A protein surface that mixes positive charges with exposed hydrocarbon poses an awkward problem: a binder has to cover the greasy parts while leaving the charged tips with water or a polar partner. The site considered here, on a GNAT-family acetyltransferase from Gammaproteobacteria, is such a surface, with a helix bearing lysine, arginine and leucine side chains beside loops with exposed backbone.

Target sequence: MLIRTGSWSDLEPYCRTVRLSVFVEEQGIPQQLELDKQDNHFLHVVIFNGDNTPIATARLADNGQFGRMAVLKSYRTQGLGNQLLKQITKQARLQGLQQLTCHAQQSAVGFYKKNGFHITGKPFQEARFTHIKMLKSLT

The starting design, a helical minibinder of 93 residues: DPNQQFAENLLDLFEEFADQEKNPAYRRLFRIVRRFLALRRRLRQAGASAAKLQRAYERFVRTFRRAYRRLKRRLPREMREKLEEAIEKQRKQ

Modelled complex:
């Protein structure tokens, strides 16, 4: 497997492929909410399989908020979520960020807790799903 | 950027040895790396000159190497070997 990091202009087709599959097709999020025209302001991470097919992605803002964490359904039992988060954490540290934050879907709270995140707010609705803000200190 | 590469190599090493997170020597050395990266971000945001950024990096390298010499015997042998390899690679650049 290969992991790439880069700008939206470098990685857009790969990020779009995974995010449309997971968020739009599988979860039913309207495409205009998923592709919010803000991706040029983020650092993107993509994981490719051995056939150079994109299978997982995430994005990181310069303030330490990350999101759009997606793994193709057929690849979800292989620890790719942990690999994405590891790379996001590395990039945040390289940028000198002091913390990571996300709006976690409620079903993912356990995954983030295992990775040292804690809840920092009340649940809220975002993009048709219940979310909660979570935070990890990088200091 | 060779200065970025050394800090990145160190981050990779500390992540590889994350099972040492309770080791005080591990924590102290890792904190030096993280403090430098945070300082560099603040300096860049303040518009610091290339010379000022280079001086901050050189201070970080000296601080890290000095701390490493004091603490190295408290680290696992494998981690010491890889840290010394990263330090030697930095010196040649």
């Amino acid at each position: 497997m290969l992991i790439r990091t880069g700008s939206w202009s470098d990685l857009e087709p790969y990020c779009r492929t995974v995010r449309l599959s997971v968020f739009v097709e599988e979860q039913g999020i309207p495409q205009q909410l998923e592709l919010d025209k803000q991706d040029n302001h983020f650092l993107h991470v993509v994981i490719f399989n051995g056939d150079n097919t994109p299978i997982a992605t995430a994005r990181l803002a310069d303030n330490g908020q990350f999101g759009r964490m997606a793994v193709l359904k057929s690849y979800r039992t292989q620890g790719l979520g942990n690999q994405l988060l590891k790379q996001i954490t590395k990039q945040a540290r390289l940028q000198g960020l002091q913390q990571l934050t996300c709006h976690a879907q409620q079903s993912a709270v356990g995954f983030y807790k295992k990775n040292g995140f804690h809840i920092t707010g009340k649940p809220f609705q975002e993009a048709r799903f219940t979310h909660i803000k979570m935070l990890k200190s990088l200091t | 950027d060779p200065n970025q590469q050394f800090a990145e190599n160190l981050l990779d090493l500390f992540e590889e040895f994350a099972d040492q997170e309770k080791n005080p020597a591990y924590r102290r050395l890792f904190r030096i790396v993280r403090r430098f990266l945070a300082l560099r971000r603040r300096l860049r945001q303040a518009g610091a000159s290339a010379a000022k950024l280079q001086r901050a990096y050189e201070r970080f390298v000296r601080t890290f190497r000095r701390a490493y010499r004091r603490l190295k015997r408290r680290l696992p042998r494998e981690m010491r070997e890889k840290l010394e390899e990263a330090i030697e690679k930095q010196r040649k650049q």

All structures and outcomes here come from computational prediction, and none has been checked by experiment.

In the starting model, the binder's first helix lays Glu8, Leu11, Asp12 and Glu15 along the target helix carrying Lys86, Lys90, Arg93 and Leu94. The binder's second helix brings Phe30, Arg34, Leu37, Arg40 and Arg41 to the end of that target helix and the nearby loops. Each mutant is made from, and compared with, the best design so far, called the reference.

The first mutant, F30E in the second helix, ranks far lower than the starting design. Phe30 rests against the target's Arg93, and an aromatic ring is a good partner for arginine's flat, charged group. Glutamate could in principle form a salt bridge there, but the mutant cannot be placed reliably on the target, which suggests that opposite charge is no substitute for the ring.

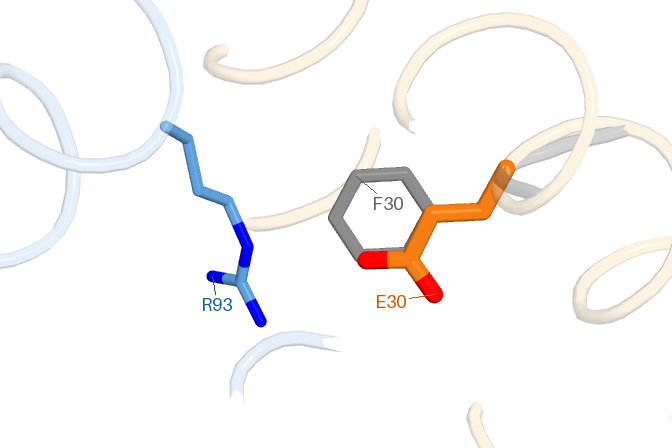
F30E beside target Arg93, overlaid on the earlier design's pose, with the old side chain gray, the new one orange and the target's residues blue. Here and below, any dashes link polar atoms that lie close in one sampled model; the description keeps to bonds found in a majority of the models.

L11M, in the first helix, is strongly disfavored by the calculation. Leu11 nestles against the target's Arg93 and Leu94, whereas methionine yields no trustworthy complex. Both side chains are hydrophobic, so the compact, branched shape of leucine probably matters.

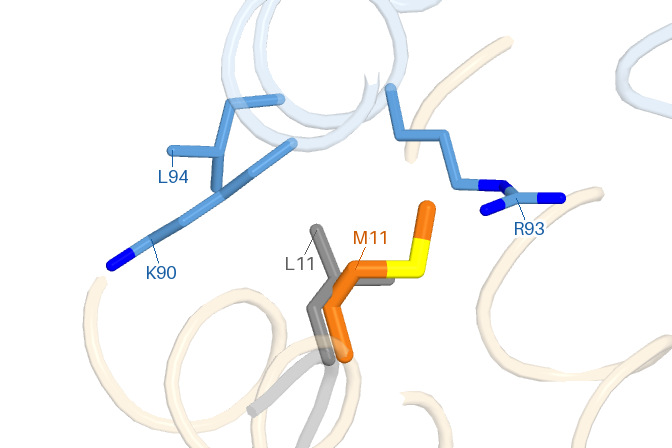
L11M overlaid on the earlier pose, with target Lys90, Arg93 and Leu94.

Pairing F30Y with R41W gives a mutant that is expected to be a much weaker binder. Tyrosine adds a hydroxyl to the ring facing the target's Arg93. Tryptophan displaces an arginine that hydrogen-bonds to the backbone of target Asp62 and Gln95 and lies across Gly96 and Leu97. No dependable arrangement emerges, and the two effects cannot be separated.

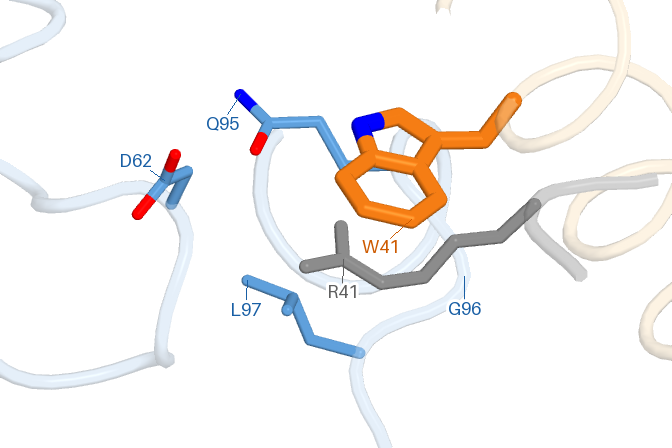
R41W with target Asp62, Gln95, Gly96 and Leu97.

Q4G, near the start of the first helix, underperforms badly in silico. Gln4 only grazes the target's Leu94, so its contacts hardly explain why the mutant's placement becomes uncertain. Glycine favors a flexible backbone and may fray the helix.

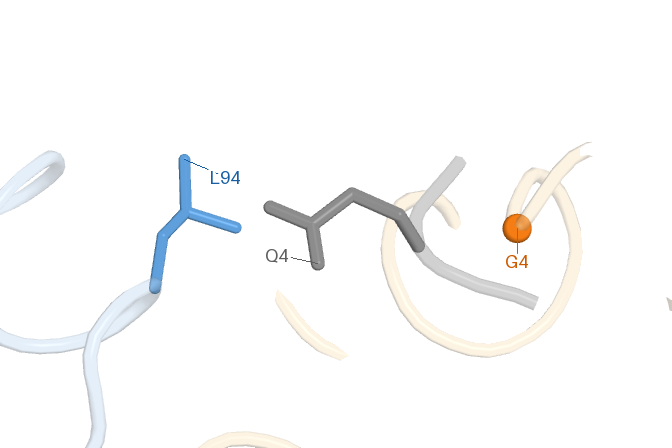
Q4G near target Leu94.

With E8S, one turn further along, the design ranks far higher. Glu8 forms a salt bridge with the target's Lys90 and leans on both Lys90 and Leu94. Ser8 keeps the Leu94 contact and hydrogen-bonds to the lysine instead. The binder's Leu11 and Asp12 now also press against Lys90, while its Arg34 stops resting on target Arg93. A smaller side chain may let the helices fit together more comfortably, even at the cost of a salt bridge. This mutant becomes the reference.

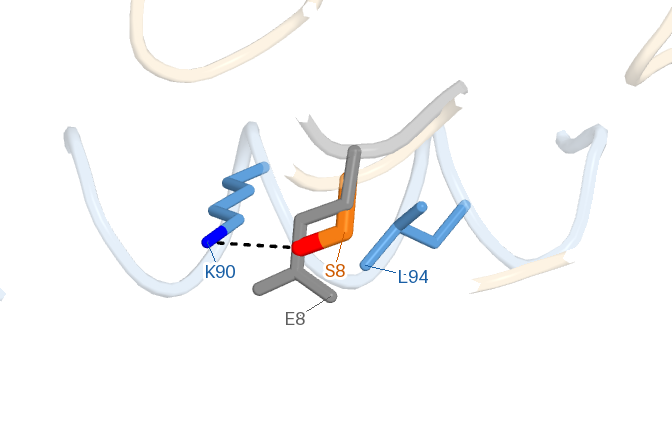
E8S with target Lys90 and Leu94.

The combination of S8E, A38R and Q45K is far inferior by the score. Glu8 regains its salt bridge, and the binder's Leu11 and Asp12 lose their close packing with target Lys90. In the second helix, Arg38 settles against the target's Gly96 and Gln98, and Lys45 pairs with its Asp62. Given the effect of E8S alone, the returning glutamate is the likely cause, and the added contacts do not make up the loss.

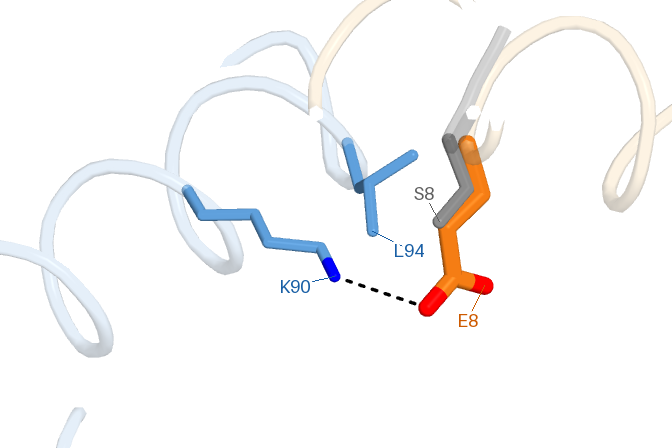
S8E with target Lys90 and Leu94.

A mutant carrying L13V, A18K and I87L outperforms the reference in silico. Positions 13 and 87, in the binder's first and fourth helices, have no lasting contact with the target before or after. Lys18, in a loop, puts a positive charge near the target's Lys136, and binder Leu11 and Asp12 give up their packing against target Lys90. These contacts do not explain the gain. All three replacements are carried forward.

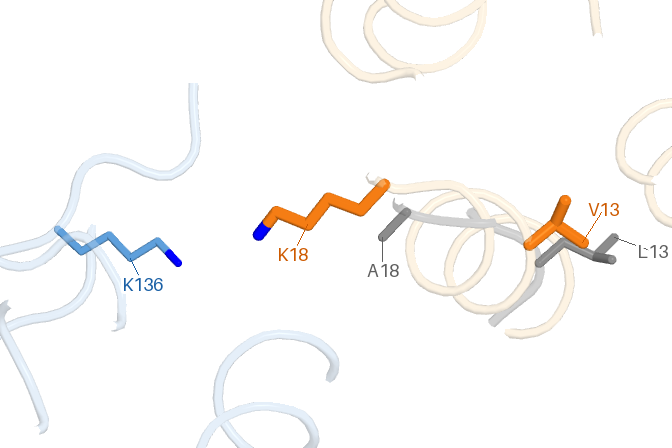
A18K and L13V, with target Lys136.

Together, L11M, D12H and R34S rank far lower. They alter the leucine facing the target's Arg93 and Leu94, remove the aspartate paired with its Lys90, and take away a positive charge near its Arg93. The modelled complex is too uncertain to show new contacts. L11M is damaging alone in the starting design and could suffice here, so little can be concluded about the other two.

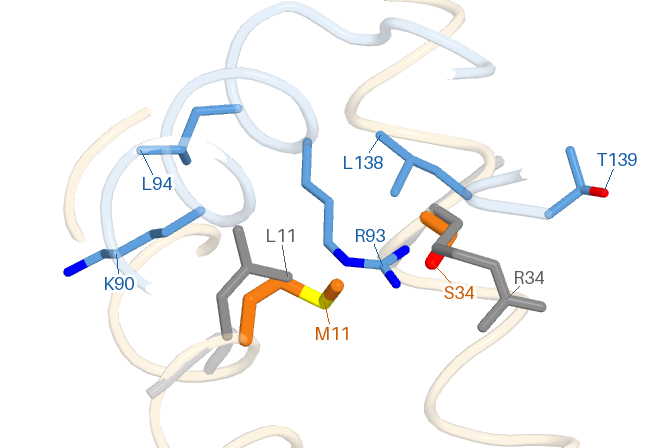
L11M and R34S overlaid on the earlier pose, with target Lys90, Arg93, Leu94, Leu138 and Thr139.

R28E, R73G and K92R, in the second, third and fourth helices, leave the ranking about the same. None of these positions engages the target steadily with either side chain, which plausibly explains why even a charge reversal is tolerated. The reference stays as it is.

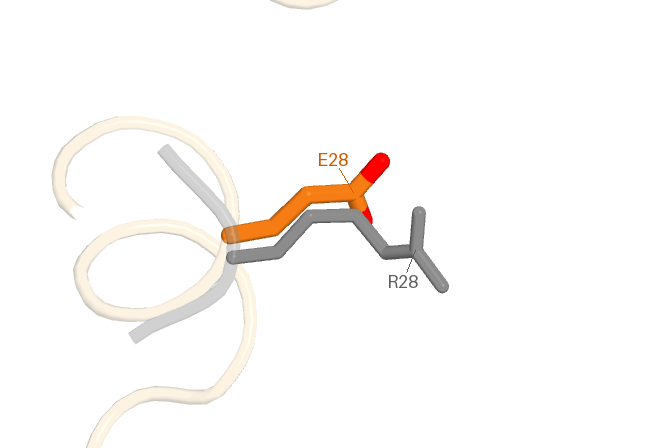
R28E, with no target residue close enough to be drawn.

The calculation strongly disfavors the second-helix pair R40I and R41Q. Arg40 donates a hydrogen bond to the backbone of the target's Leu94, while Ile40 makes no persistent contact. Gln41 still lies against target Gln95 and Gly96, but loses Leu97 and the backbone bonds to Asp62 and Gln95. Carbonyl oxygens left exposed at a helix end suit long, positive donors, so the lost bonds are a likely cause, though each replacement's share is unknown.

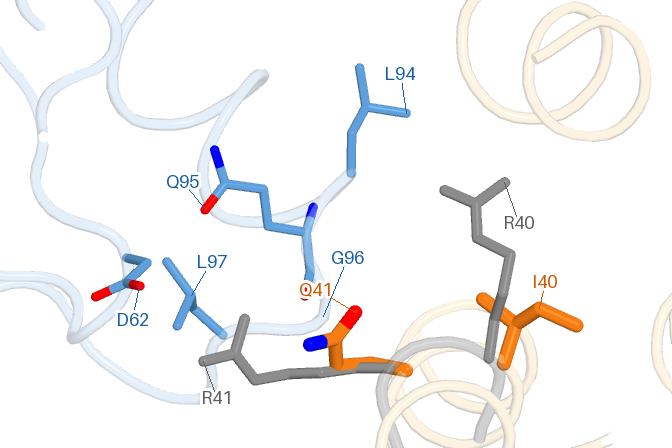
R40I and R41Q with target Asp62, Leu94, Gln95, Gly96 and Leu97.

With F30I, L37F and R40F, the design is expected to be a far weaker binder. In the reference, Phe30 covers the target's Arg93, Leu37 meets the side chain of its Leu94, and Arg40 bonds to that leucine's backbone. The mutant has no reliable docking geometry. A missing ring, added bulk or a lost hydrogen-bond donor could each contribute.

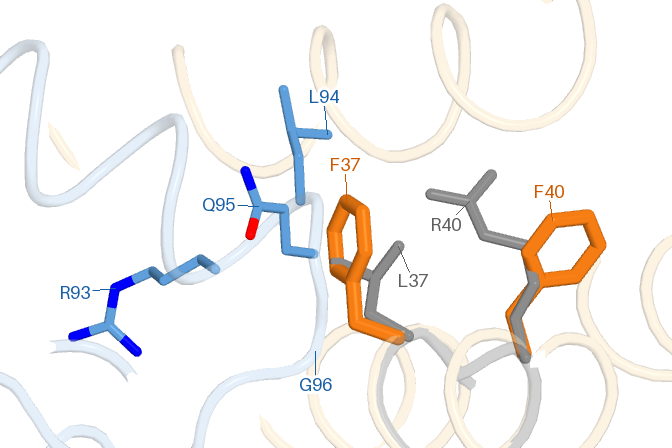
L37F and R40F overlaid on the earlier pose, with target Arg93, Leu94, Gln95 and Gly96.

R34L with E58N is superior by the score. Arg34 holds its positive charge close to the target's Arg93, whereas Leu34 fits against Arg93 and Thr139. Exchanging repulsion for nonpolar contact is the natural reading, since position 58, in the binder's third helix, has no steady target contact in either form. Neither replacement is tested alone, however, and both enter the reference.

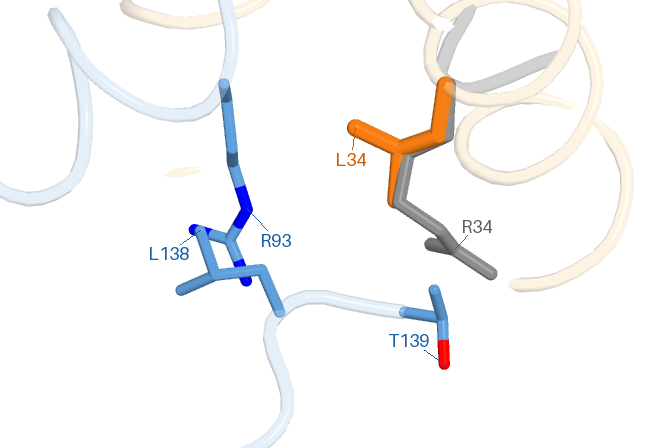
R34L with target Arg93, Leu138 and Thr139.

The mutant with L34E and R41V underperforms by a wide margin in silico. Glu34 trades the leucine's packing for a salt bridge with target Arg93, and binder Asp12 gains packing against target Lys90. The short Val41 merely brushes the target's Gln95 and Gly96, and its side chain cannot donate hydrogen bonds. Losing Arg41 may dominate, but a cost from Glu34 cannot be excluded.

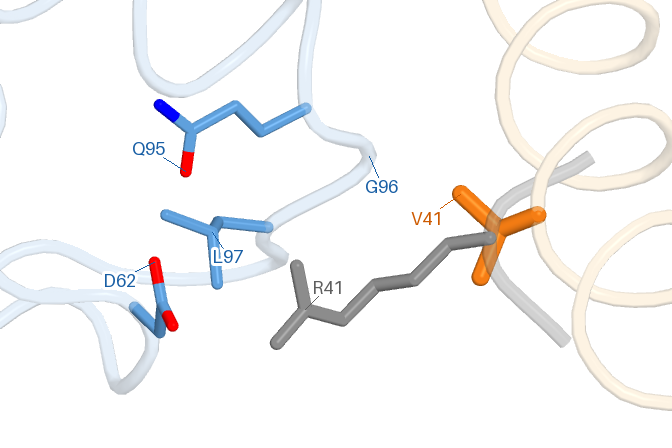
R41V with target Asp62, Gln95, Gly96 and Leu97.

E15N, in the first helix, ranks far lower. Glu15 lies along the target's Lys86, and with asparagine the prediction no longer settles on a credible complex. The new side chain is both shorter and uncharged, so reach, electrostatic attraction or asparagine's poorer fit to a helix could be responsible.

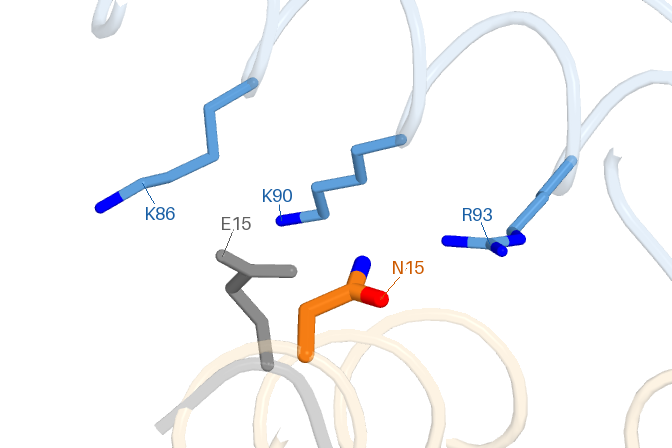
E15N overlaid on the earlier pose, with target Lys86, Lys90 and Arg93.

Q4A comes out about level with the reference and is not kept. Alanine skims the target's Leu94 just as glutamine does. Set beside Q4G, although that comes from an earlier background, this suggests that position 4 needs a helix-friendly residue more than a particular contact.

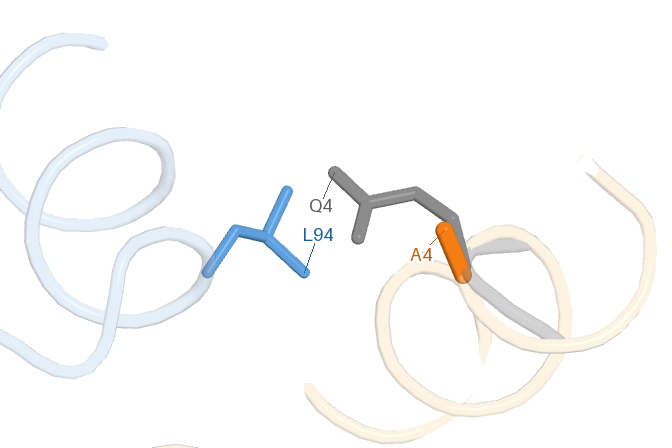
Q4A near target Leu94.

Combining E15Q and R41W is disfavored by the calculation. Gln15 preserves the contact with the target's Lys86, while Trp41 loses the arginine's backbone bonds and only glances off target Gln95 and Gly96. The contacts point toward position 41, though the lost charge at 15 may also count. The drop is smaller than for E15N alone, hinting that glutamine's length or helical preference suits position 15 better than asparagine's.

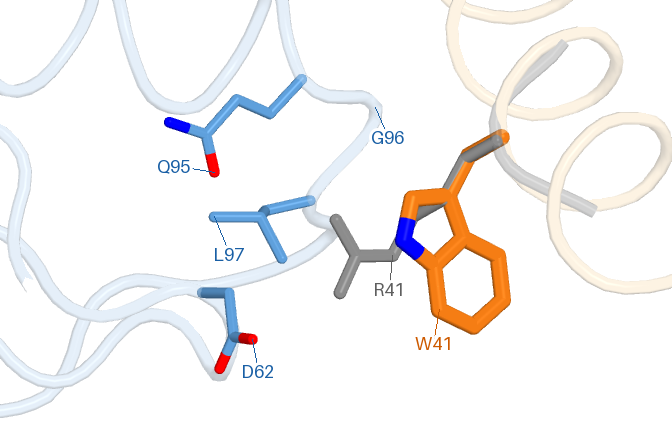
R41W beside target Asp62, Gln95, Gly96 and Leu97.

L34V plus R41Q is expected to give a weaker binder. The smaller Val34 touches the target's Thr139 but no longer its Arg93, and Gln41 retains only packing against target Gln95. Both positions lose contacts, so either may contribute.

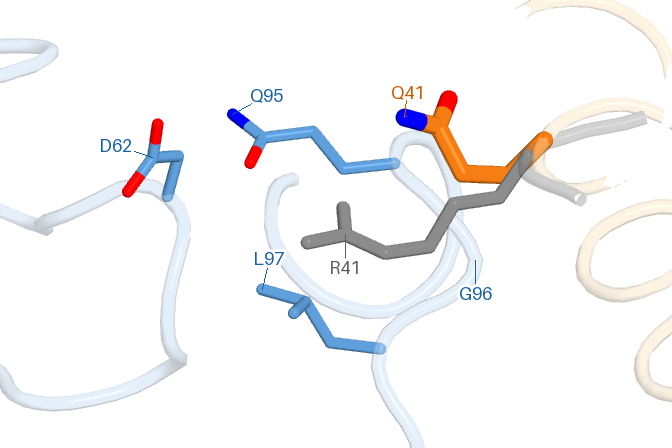
R41Q with target Asp62, Gln95, Gly96 and Leu97.

L34Q with A38Q ranks about the same, and the reference is unchanged. Gln34 exchanges the leucine's packing for a hydrogen bond to the backbone of target Leu138. Gln38 rests on the target's Gly96 and Gln98, which alanine scarcely reaches. Position 34 may therefore accept a neutral polar residue, unless a gain at 38 is masking a loss.

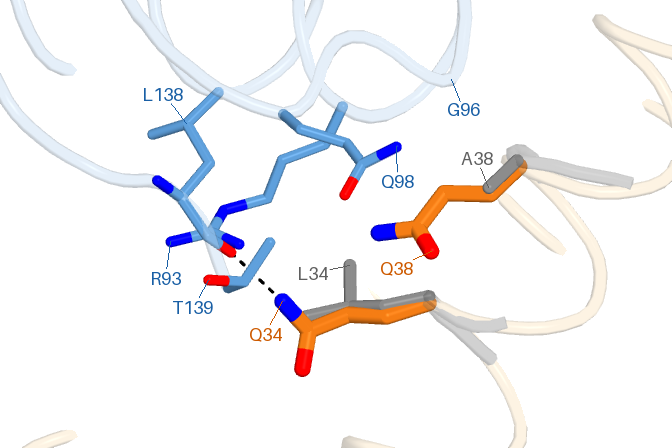
L34Q and A38Q with target Arg93, Gly96, Gln98, Leu138 and Thr139.

The best design overall carries E8S, L13V, A18K, R34L, E58N and I87L. It ranks far higher than the start, and its interface is predicted with confidence.

Its sequence: DPNQQFASNLLDVFEEFKDQEKNPAYRRLFRIVLRFLALRRRLRQAGASAAKLQRAYNRFVRTFRRAYRRLKRRLPREMREKLEEALEKQRKQ

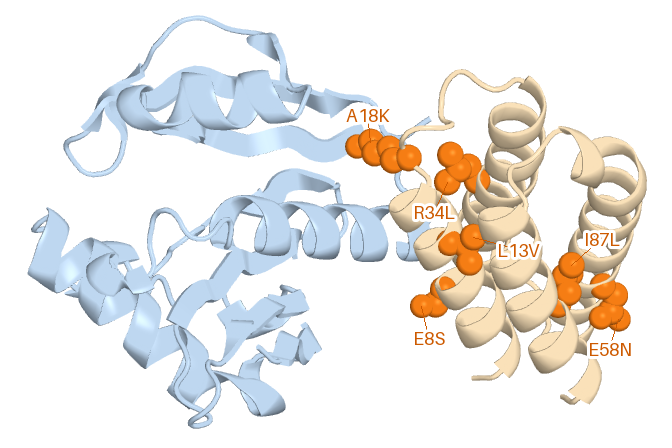
The whole final complex, with the target pale blue, the binder pale orange and the side chains that differ from the start as orange spheres.

Along the binder's first helix, the predictions favor a small polar serine at position 8 facing the target's Lys90 and Leu94, and a leucine at 11 against its Arg93 and Leu94. The acidic Asp12 and Glu15 meet target Lys90 and Lys86 respectively, although Asp12 is never tested alone.

Along the second helix, they favor phenylalanine at 30 and an uncharged residue such as leucine at 34, both beside the target's Arg93. Leucine at 37 covers target Leu94, and arginines at 40 and 41 reach the target backbone at Leu94, Gln95 and Asp62. Apart from Phe30, this helix's evidence comes from combined replacements, but every mutant lacking Arg41 ranks lower.

The calculation argues against glycine at 4, glutamate at 8 or 30, methionine at 11 and asparagine at 15, and probably against a positive charge at 34. Although the site is rich in basic residues, adding acidic side chains to face them does not raise the ranking in this series. What the predictions favor is a close fit around the target helix and hydrogen bonds to the backbone at its end.